Target, the Killer protein from Alphaproteobacteria (possibly a single domain of it): MLLHSRIRHKGLKRLVAKGDQRGLNSGWVPRIKRILNALDVAVSPMELDMPGWRLHELKGERAGTFSVRVTGNWRVTFRWDDEGPYDVHLEDYHGS

Starting binder, a 115-residue nanobody (VHH): EVQLVESGGGLVQAGESLRLSCAASGSISSVRNVGWYRQPPGKQREGVAAILITGLIEYAESVKGRFAISKANAKNTVYLQMNSLRPEDTAVYYCKVLDRYAAYWGQGTQVTVSS

This is the structural model for those sequences.
């Protein structure tokens, strides 16, 4: 289960906690919801290896962080512990 | 472990259809996701279609509206219906099943679409 307390990005947090999509690009919301729903049920990061999502683990000082693509350079990023996904964020990402 | 065997590939003309099957050696009712991937000649393997345990389905943009993935749990089989085939769909197609611990892959089946 993806708890809003484990989400860093305020827009994503509101969406999970209240269903409120203010602060998110409306064209991205359907894709973001699909990603968040997958995170909610996943038992490993590997479950997010879906067509077009470009799941990968970041390198260097961000090792242990996973990334899936929303659109363009925008990514949902997250870490993983024994309770599931945490530090869930939405960010503009230019490398890895 | 789960063994996967793909079938249904072959040579077809552009615009025709094929149906791929992936038979699993064990139950697939509790797997975390199932999917189809393809490796075009000289290119990296890419995702085509997948079903999560929740029933959520995703397609690669290049196949949306033309391909349909389905799963028959009672038959331990995953299907890929491929309509309106194009030469760009030419690839080895692989079935993948993800359980809680590992991903399992089939050996692949060749699909060749001539113009």
């Amino acid at each position: 289960m993806l708890l809003h307390s484990r989400i860093r990005h305020k827009g994503l947090k509101r969406l999970v906690a209240k269903g409120d999509q203010r602060g998110l690009n409306s064209g991205w919301v359907p894709r973001i919801k699909r990603i968040l729903n997958a995170l909610d049920v996943a038992v490993s990061p590997m479950e997010l290896d879906m067509p077009g999502w470009r799941l990968h683990e970041l390198k260097g000082e961000r090792a242990g962080t996973f990334s899936v693509r929303v659109t363009g350079n925008w990514r949902v990023t997250f870490r993983w512990d024994d309770e599931g996904p945490y530090d869930v964020h939405l960010e503009d990402y230019h490398g890895s | 472990e789960v063994q996967l065997v793909e079938s249904g590939g072959g040579l077809v003309q552009a615009g025709e259809s094929l149906r791929l099957s992936c038979a699993a050696s064990g139950s697939i009712s509790s797997v975390r996701n199932v999917g189809w991937y393809r490796q075009p000649p000289g290119k990296q393997r890419e995702g085509v279609a997948a079903i999560l345990i929740t029933g959520l389905i995703e397609y690669a943009e290049s196949v949306k509206g033309r391909f349909a993935i389905s799963k028959a749990n009672a038959k331990n089989t995953v299907y890929l219906q491929m309509n309106s085939l194009r030469p760009e769909d030419t690839a080895v197609y692989y079935c993948k099943v993800l359980d809680r611990y590992a991903a399992y892959w089939g050996q692949g089946t060749q699909v060749t679409v001539s113009s």

The site spans helical residues of the target (Arg31, Arg34, Ala38, Val41, Met46, Glu47) and loop residues (Ala42, Val43, Asp49, Met50, Pro51, Trp53). Nanobody positions are numbered sequentially along the chain, not by an antibody scheme. Every structure and binding outcome here is predicted, not measured.

## Variant 1: I57V

The predicted effect of I57V is neutral for binding. In CDR2 of the starting binder, Ile57 hydrogen-bonds through its backbone to the target's Arg34. Val57 has no steady target contact, while the binder's Leu56 gains one with the target's Trp53. The loss and gain may offset each other. The starting design remains the best so far.

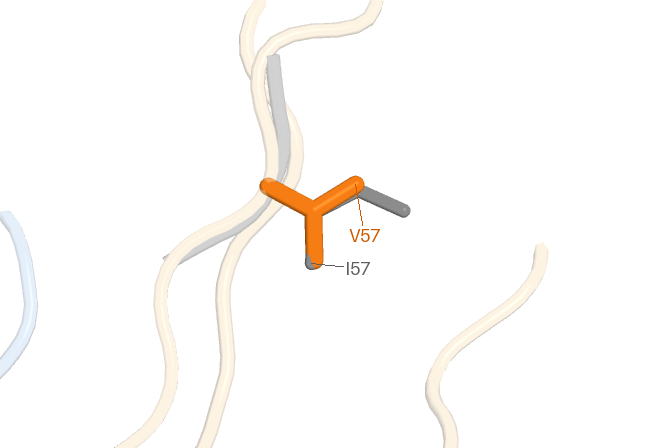
The I57V edit, with no target residue near enough to draw; close-ups show the old side chain in gray, the new one in orange and target residues in blue. Only one of the repeated predictions is pictured each time, with dashes for its possible hydrogen bonds; the description keeps to bonds found in a majority of the models.

## Variant 2: L52F

The takeaway for L52F is that predicted binding improves. Leu52, in CDR2, rests against the target's Ala38 and Met50. Phe52 keeps those contacts and also reaches Val41 and Glu47, so the larger ring plausibly covers more of this mostly nonpolar patch. Elsewhere, the binder's Leu56 meets the target's Trp53, and Ile57 loses its backbone hydrogen bond. L52F is carried forward.

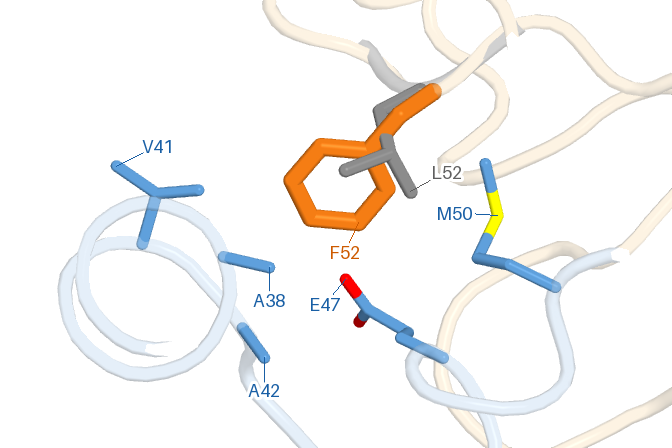
L52F with the target's Ala38, Val41, Ala42, Glu47 and Met50.

## Variant 3: N33K

N33K is expected to weaken binding greatly. In the best design so far, Asn33 of CDR1 only grazes the target's Glu47, Asp49 and Met50. With lysine, the complex cannot be modelled with confidence. A positive charge looks attractive beside acidic residues, but the long side chain may not fit here. The edit is dropped.

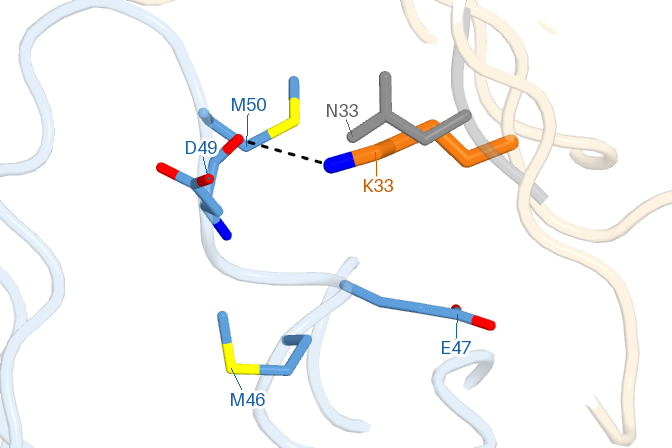
N33K with the target's Met46, Glu47, Asp49 and Met50.

## Variant 4: L56M

In the predictions, L56M seems to help binding a great deal. Leu56, in CDR2, lies against the target's Arg34 and Trp53, and Met56 has the same partners, so the contacts alone do not explain the gain. Methionine is unbranched and flexible, and may settle better between the arginine's stem and the tryptophan ring. L56M joins L52F in the best design so far.

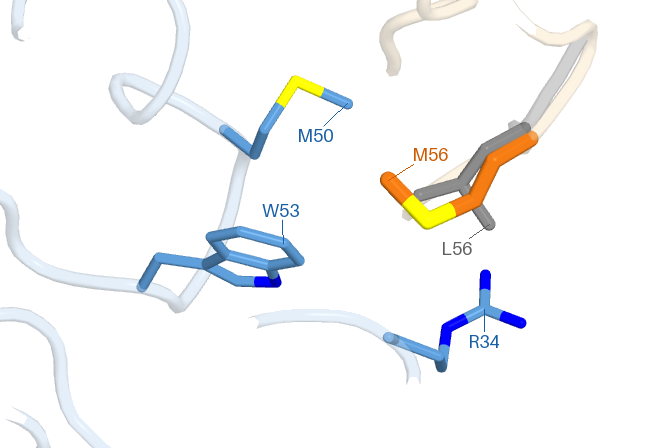
L56M with the target's Arg34, Met50 and Trp53.

## Variant 5: I57W

The I57W variant is predicted to bind less strongly than the best design so far. That design has regained the hydrogen bond from the Ile57 backbone to the target's Arg34, and Trp57 keeps it. The binder's Glu58 even adds a hydrogen bond to the target's Trp53. These contacts do not account for the decline, though the bulky ring may be awkward for CDR2 to accommodate. Ile57 stays.

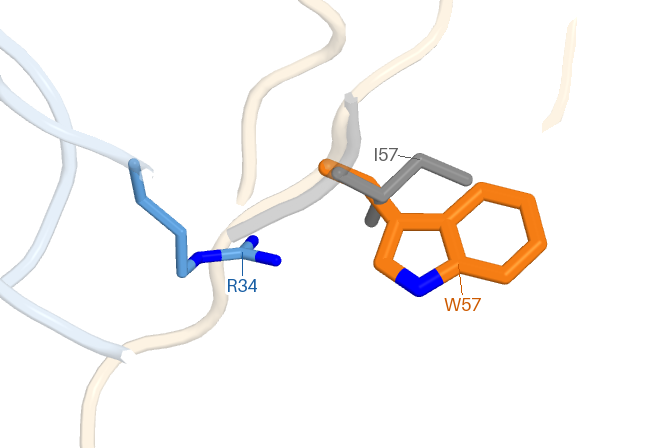
I57W with the target's Arg34.

## Variant 6: R32K

Carrying R32K, the binder is severely impaired in predicted binding. Arg32, in CDR1, forms a salt bridge with the target's Glu47, hydrogen-bonds to the backbone of Val41, and lies against Val43 and Glu47. The lysine variant yields no reliable bound arrangement. Since lysine keeps the charge, what is missing is probably arginine's reach and its flat guanidinium group, which can donate hydrogen bonds in several directions. Arg32 stays.

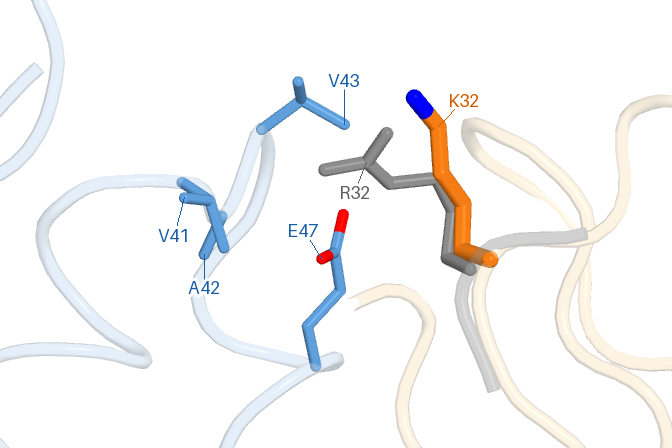
R32K, laid onto the earlier design's pose, with the target's Val41, Ala42, Val43 and Glu47.

## Variant 7: A50V, M56F, Y59M

For A50V, M56F and Y59M together, the predicted effect on binding is unfavorable. All three sit in CDR2. The binder's Val50 touches the target's Met50 and Pro51, as Ala50 does, and Met59 is as marginal to Pro51 as Tyr59. Phe56 gives up methionine's contacts with the target's Arg34 and Trp53 and meets Met50 instead, while the binder's Glu58 gains a hydrogen bond to Trp53.

The shift at position 56 is a plausible cause, but the edits are not tested separately. None is kept.

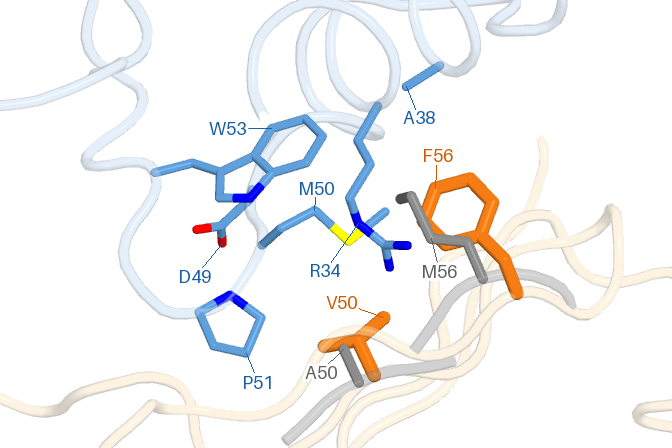
M56F and A50V with the target's Arg34, Ala38, Asp49, Met50, Pro51 and Trp53.

## Variant 8: K96R

With K96R, the upshot is that predicted binding holds steady. Lys96, in CDR3, forms a salt bridge with the target's Asp49, and Arg96 does the same. Either positive side chain appears to serve here, unlike at position 32. The best design so far keeps Lys96.

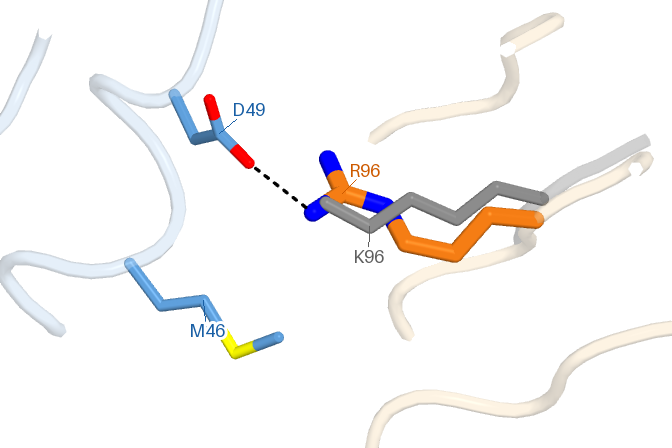
K96R with the target's Met46 and Asp49.

## Variant 9: R32L

R32L is expected to weaken binding sharply. Leucine offers a nonpolar surface that could suit the target's Val43, but it cannot replace arginine's salt bridge to Glu47 or its hydrogen bond to the Val41 backbone. The prediction finds no dependable placement for this binder, and the edit is discarded.

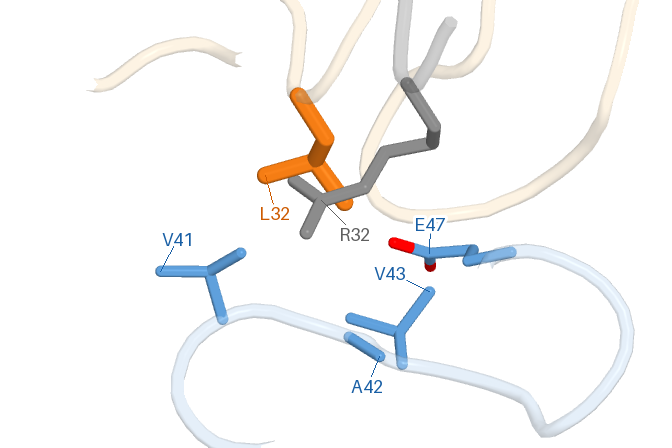
R32L with the target's Val41, Ala42, Val43 and Glu47.

## Variant 10: R32Y

As modelled, R32Y seems to hurt binding badly, and the way the chains meet becomes uncertain. Tyrosine is long and can donate a hydrogen bond, but it is rigid and uncharged. It is unlikely to engage both the target's Glu47 and the Val41 backbone as arginine does. Arg32 is retained.

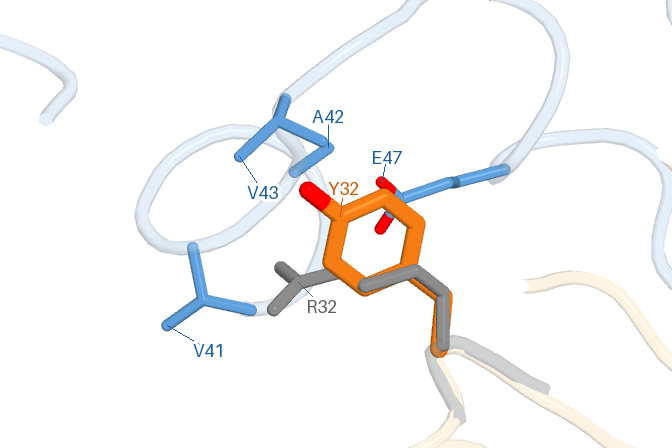
R32Y, laid onto the earlier design's pose, with the target's Val41, Ala42, Val43 and Glu47.

## Variant 11: I53S

The I53S variant is computed to bind less strongly than the best design so far. Ile53, in CDR2, only brushes the target's Val41, and Ser53 is similarly faint against Val41 and Glu47. The binder's Tyr101 gains a contact with the target's Ser44. Little here explains the loss, although isoleucine may help hold the loop in shape. The edit is not kept.

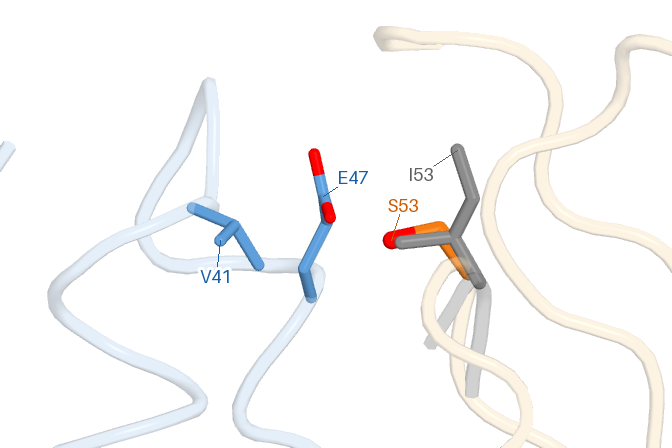
I53S with the target's Val41 and Glu47.

## Variant 12: R32V

With R32V, the binder's predicted binding is far poorer than that of the best design so far. Valine is short and has no polar group to offer the target's Glu47 or the Val41 backbone, both of which Arg32 engages. No trustworthy complex emerges, so there are no new contacts to compare. The edit is dropped.

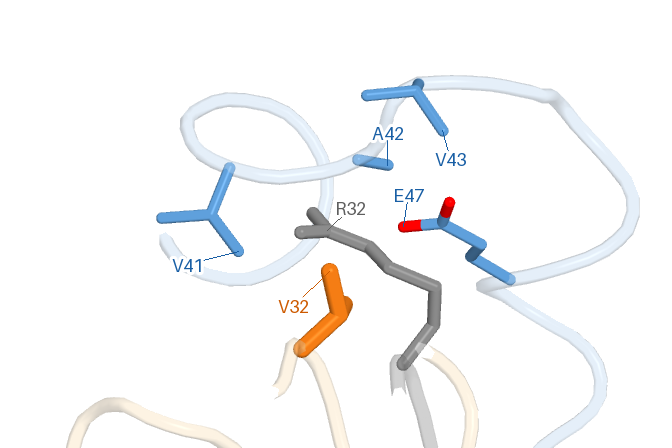
R32V with the target's Val41, Ala42, Val43 and Glu47.

## Variant 13: R32F

The predicted effect of R32F is strongly unfavorable for binding, and the docking is again unresolved. Phenylalanine is flat, like the end of arginine, but cannot form the salt bridge to the target's Glu47 or the hydrogen bond to Val41. Taken with the other replacements, this suggests that position 32 needs arginine's charge, length and hydrogen bonding together. Arg32 stays.

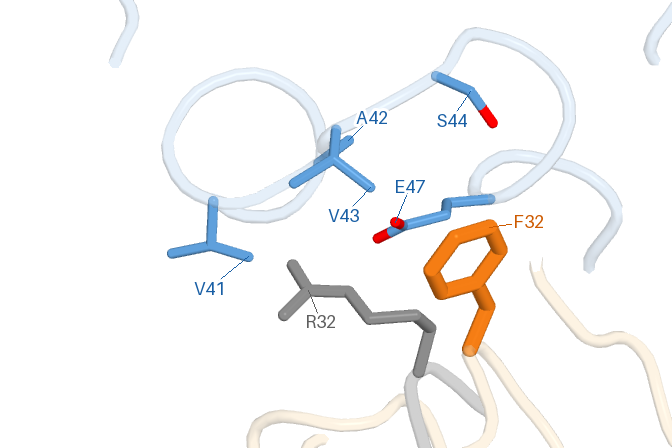
R32F with the target's Val41, Ala42, Val43, Ser44 and Glu47.

## Variant 14: S29T, N33V, F52N

The takeaway for S29T, N33V and F52N together is that predicted binding improves. In CDR1, neither Ser29 nor Thr29 has a steady target contact. Val33 sits against the target's Glu47, whereas Asn33 only skims Glu47 and Met50. In CDR2, Asn52 trades phenylalanine's contacts with the target's Ala38, Val41, Glu47 and Met50 for light touches on Ala38, Val41 and Met50. The binder's Met56 now also reaches the target's Met50.

Compact valine may fit where lysine apparently does not, and Met56 may partly make up for the lost ring. No single edit can be credited, but the aromatic side chain at 52 is dispensable in this combination. All three edits are carried forward.

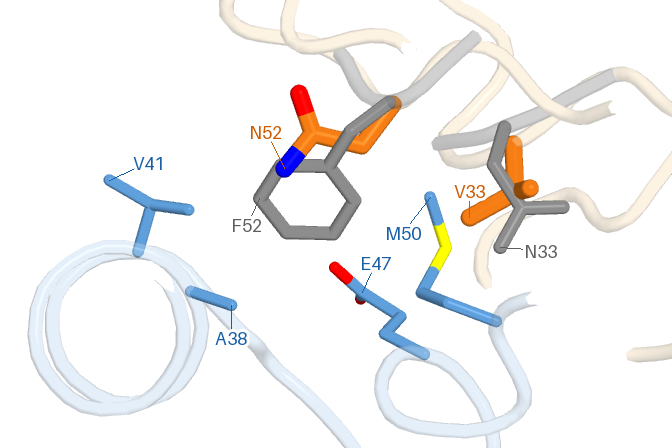
F52N and N33V with the target's Ala38, Val41, Glu47 and Met50.

## Variant 15: R100L

R100L is expected to leave binding about as it is. Arg100, in CDR3, leans on the target's Val43 without forming a salt bridge, and Leu100 makes only a glancing contact there. Losing both the charge and the closer contact costs little, which suggests a peripheral position. The best design so far keeps Arg100.

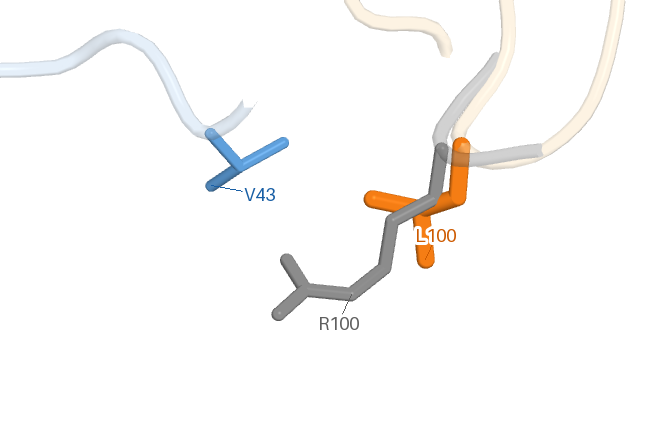
R100L with the target's Val43.

## Variant 16: L98I

In the predictions, L98I seems not to matter for binding. Leu98, in CDR3, lies against the target's Met46 and Glu47, while Ile98 keeps only Met46. Nonpolar contact with the methionine may be the useful part, and either isomer supplies it. Leu98 stays.

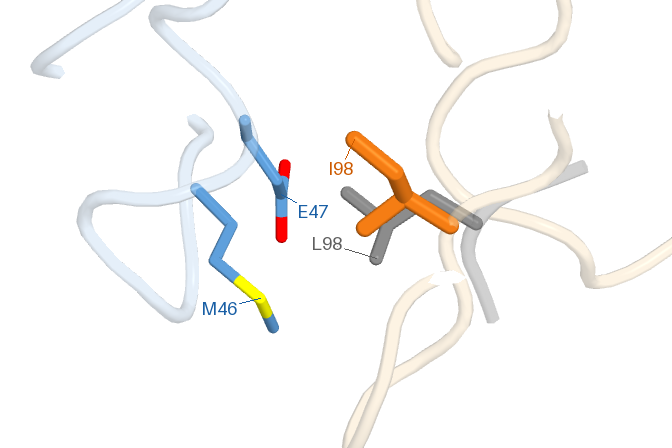
L98I with the target's Met46 and Glu47.

## Variant 17: R100N

The R100N variant is predicted to bind about as strongly as the best design so far. Asn100 replaces arginine's contact with the target's Val43 with slight touches on Val43 and Ser44. Charged, nonpolar and neutral polar side chains thus fare alike at this CDR3 position. The edit is not adopted.

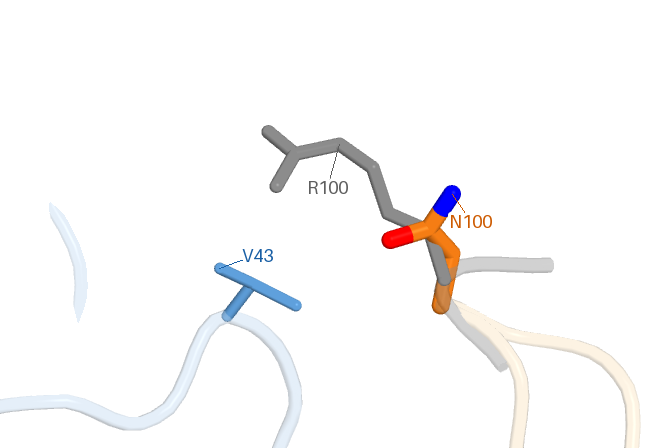
R100N with the target's Val43.

## The final design

The best design overall is variant 14, which differs from the start by S29T, N33V, L52N (by way of phenylalanine) and L56M. It is predicted to bind far better than the starting nanobody, and its interface is modelled with confidence.

Final sequence: EVQLVESGGGLVQAGESLRLSCAASGSITSVRVVGWYRQPPGKQREGVAAINITGMIEYAESVKGRFAISKANAKNTVYLQMNSLRPEDTAVYYCKVLDRYAAYWGQGTQVTVSS

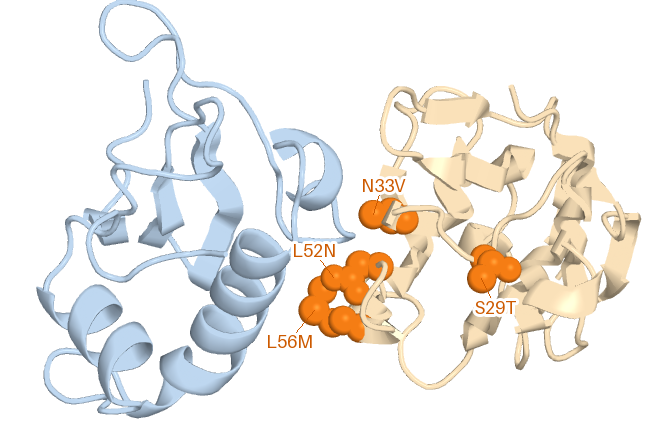
The whole final complex, with the target in pale blue, the binder in pale orange and the side chains that differ from the start as orange spheres.

## What this target wants from a binder

The predictions favor arginine at binder position 32, linking the target's Glu47 to the Val41 backbone. They also favor a flexible, nonpolar methionine at 56, against the target's Arg34, Met50 and Trp53, which gives the largest gain from a single edit. The target's Asp49 pairs with lysine or arginine at 96, and its Met46 accepts leucine or isoleucine at 98.

Compact valine at 33 belongs to the best combination. Position 52 depends on context: phenylalanine improves on leucine, yet asparagine serves alongside Thr29 and Val33. Position 100 tolerates varied side chains.

Other binder contacts are never tested alone. Glu58 forms a salt bridge with the target's Arg34, framework Tyr37 hydrogen-bonds to Asp49, Thr54 meets Val41, and Ala50 lies against the target's Met50 and Pro51.

The predictions argue most strongly against replacing Arg32, even with lysine, and against lysine at 33. They also disfavor serine at 53, tryptophan at 57, and the combination of Val50, Phe56 and Met59.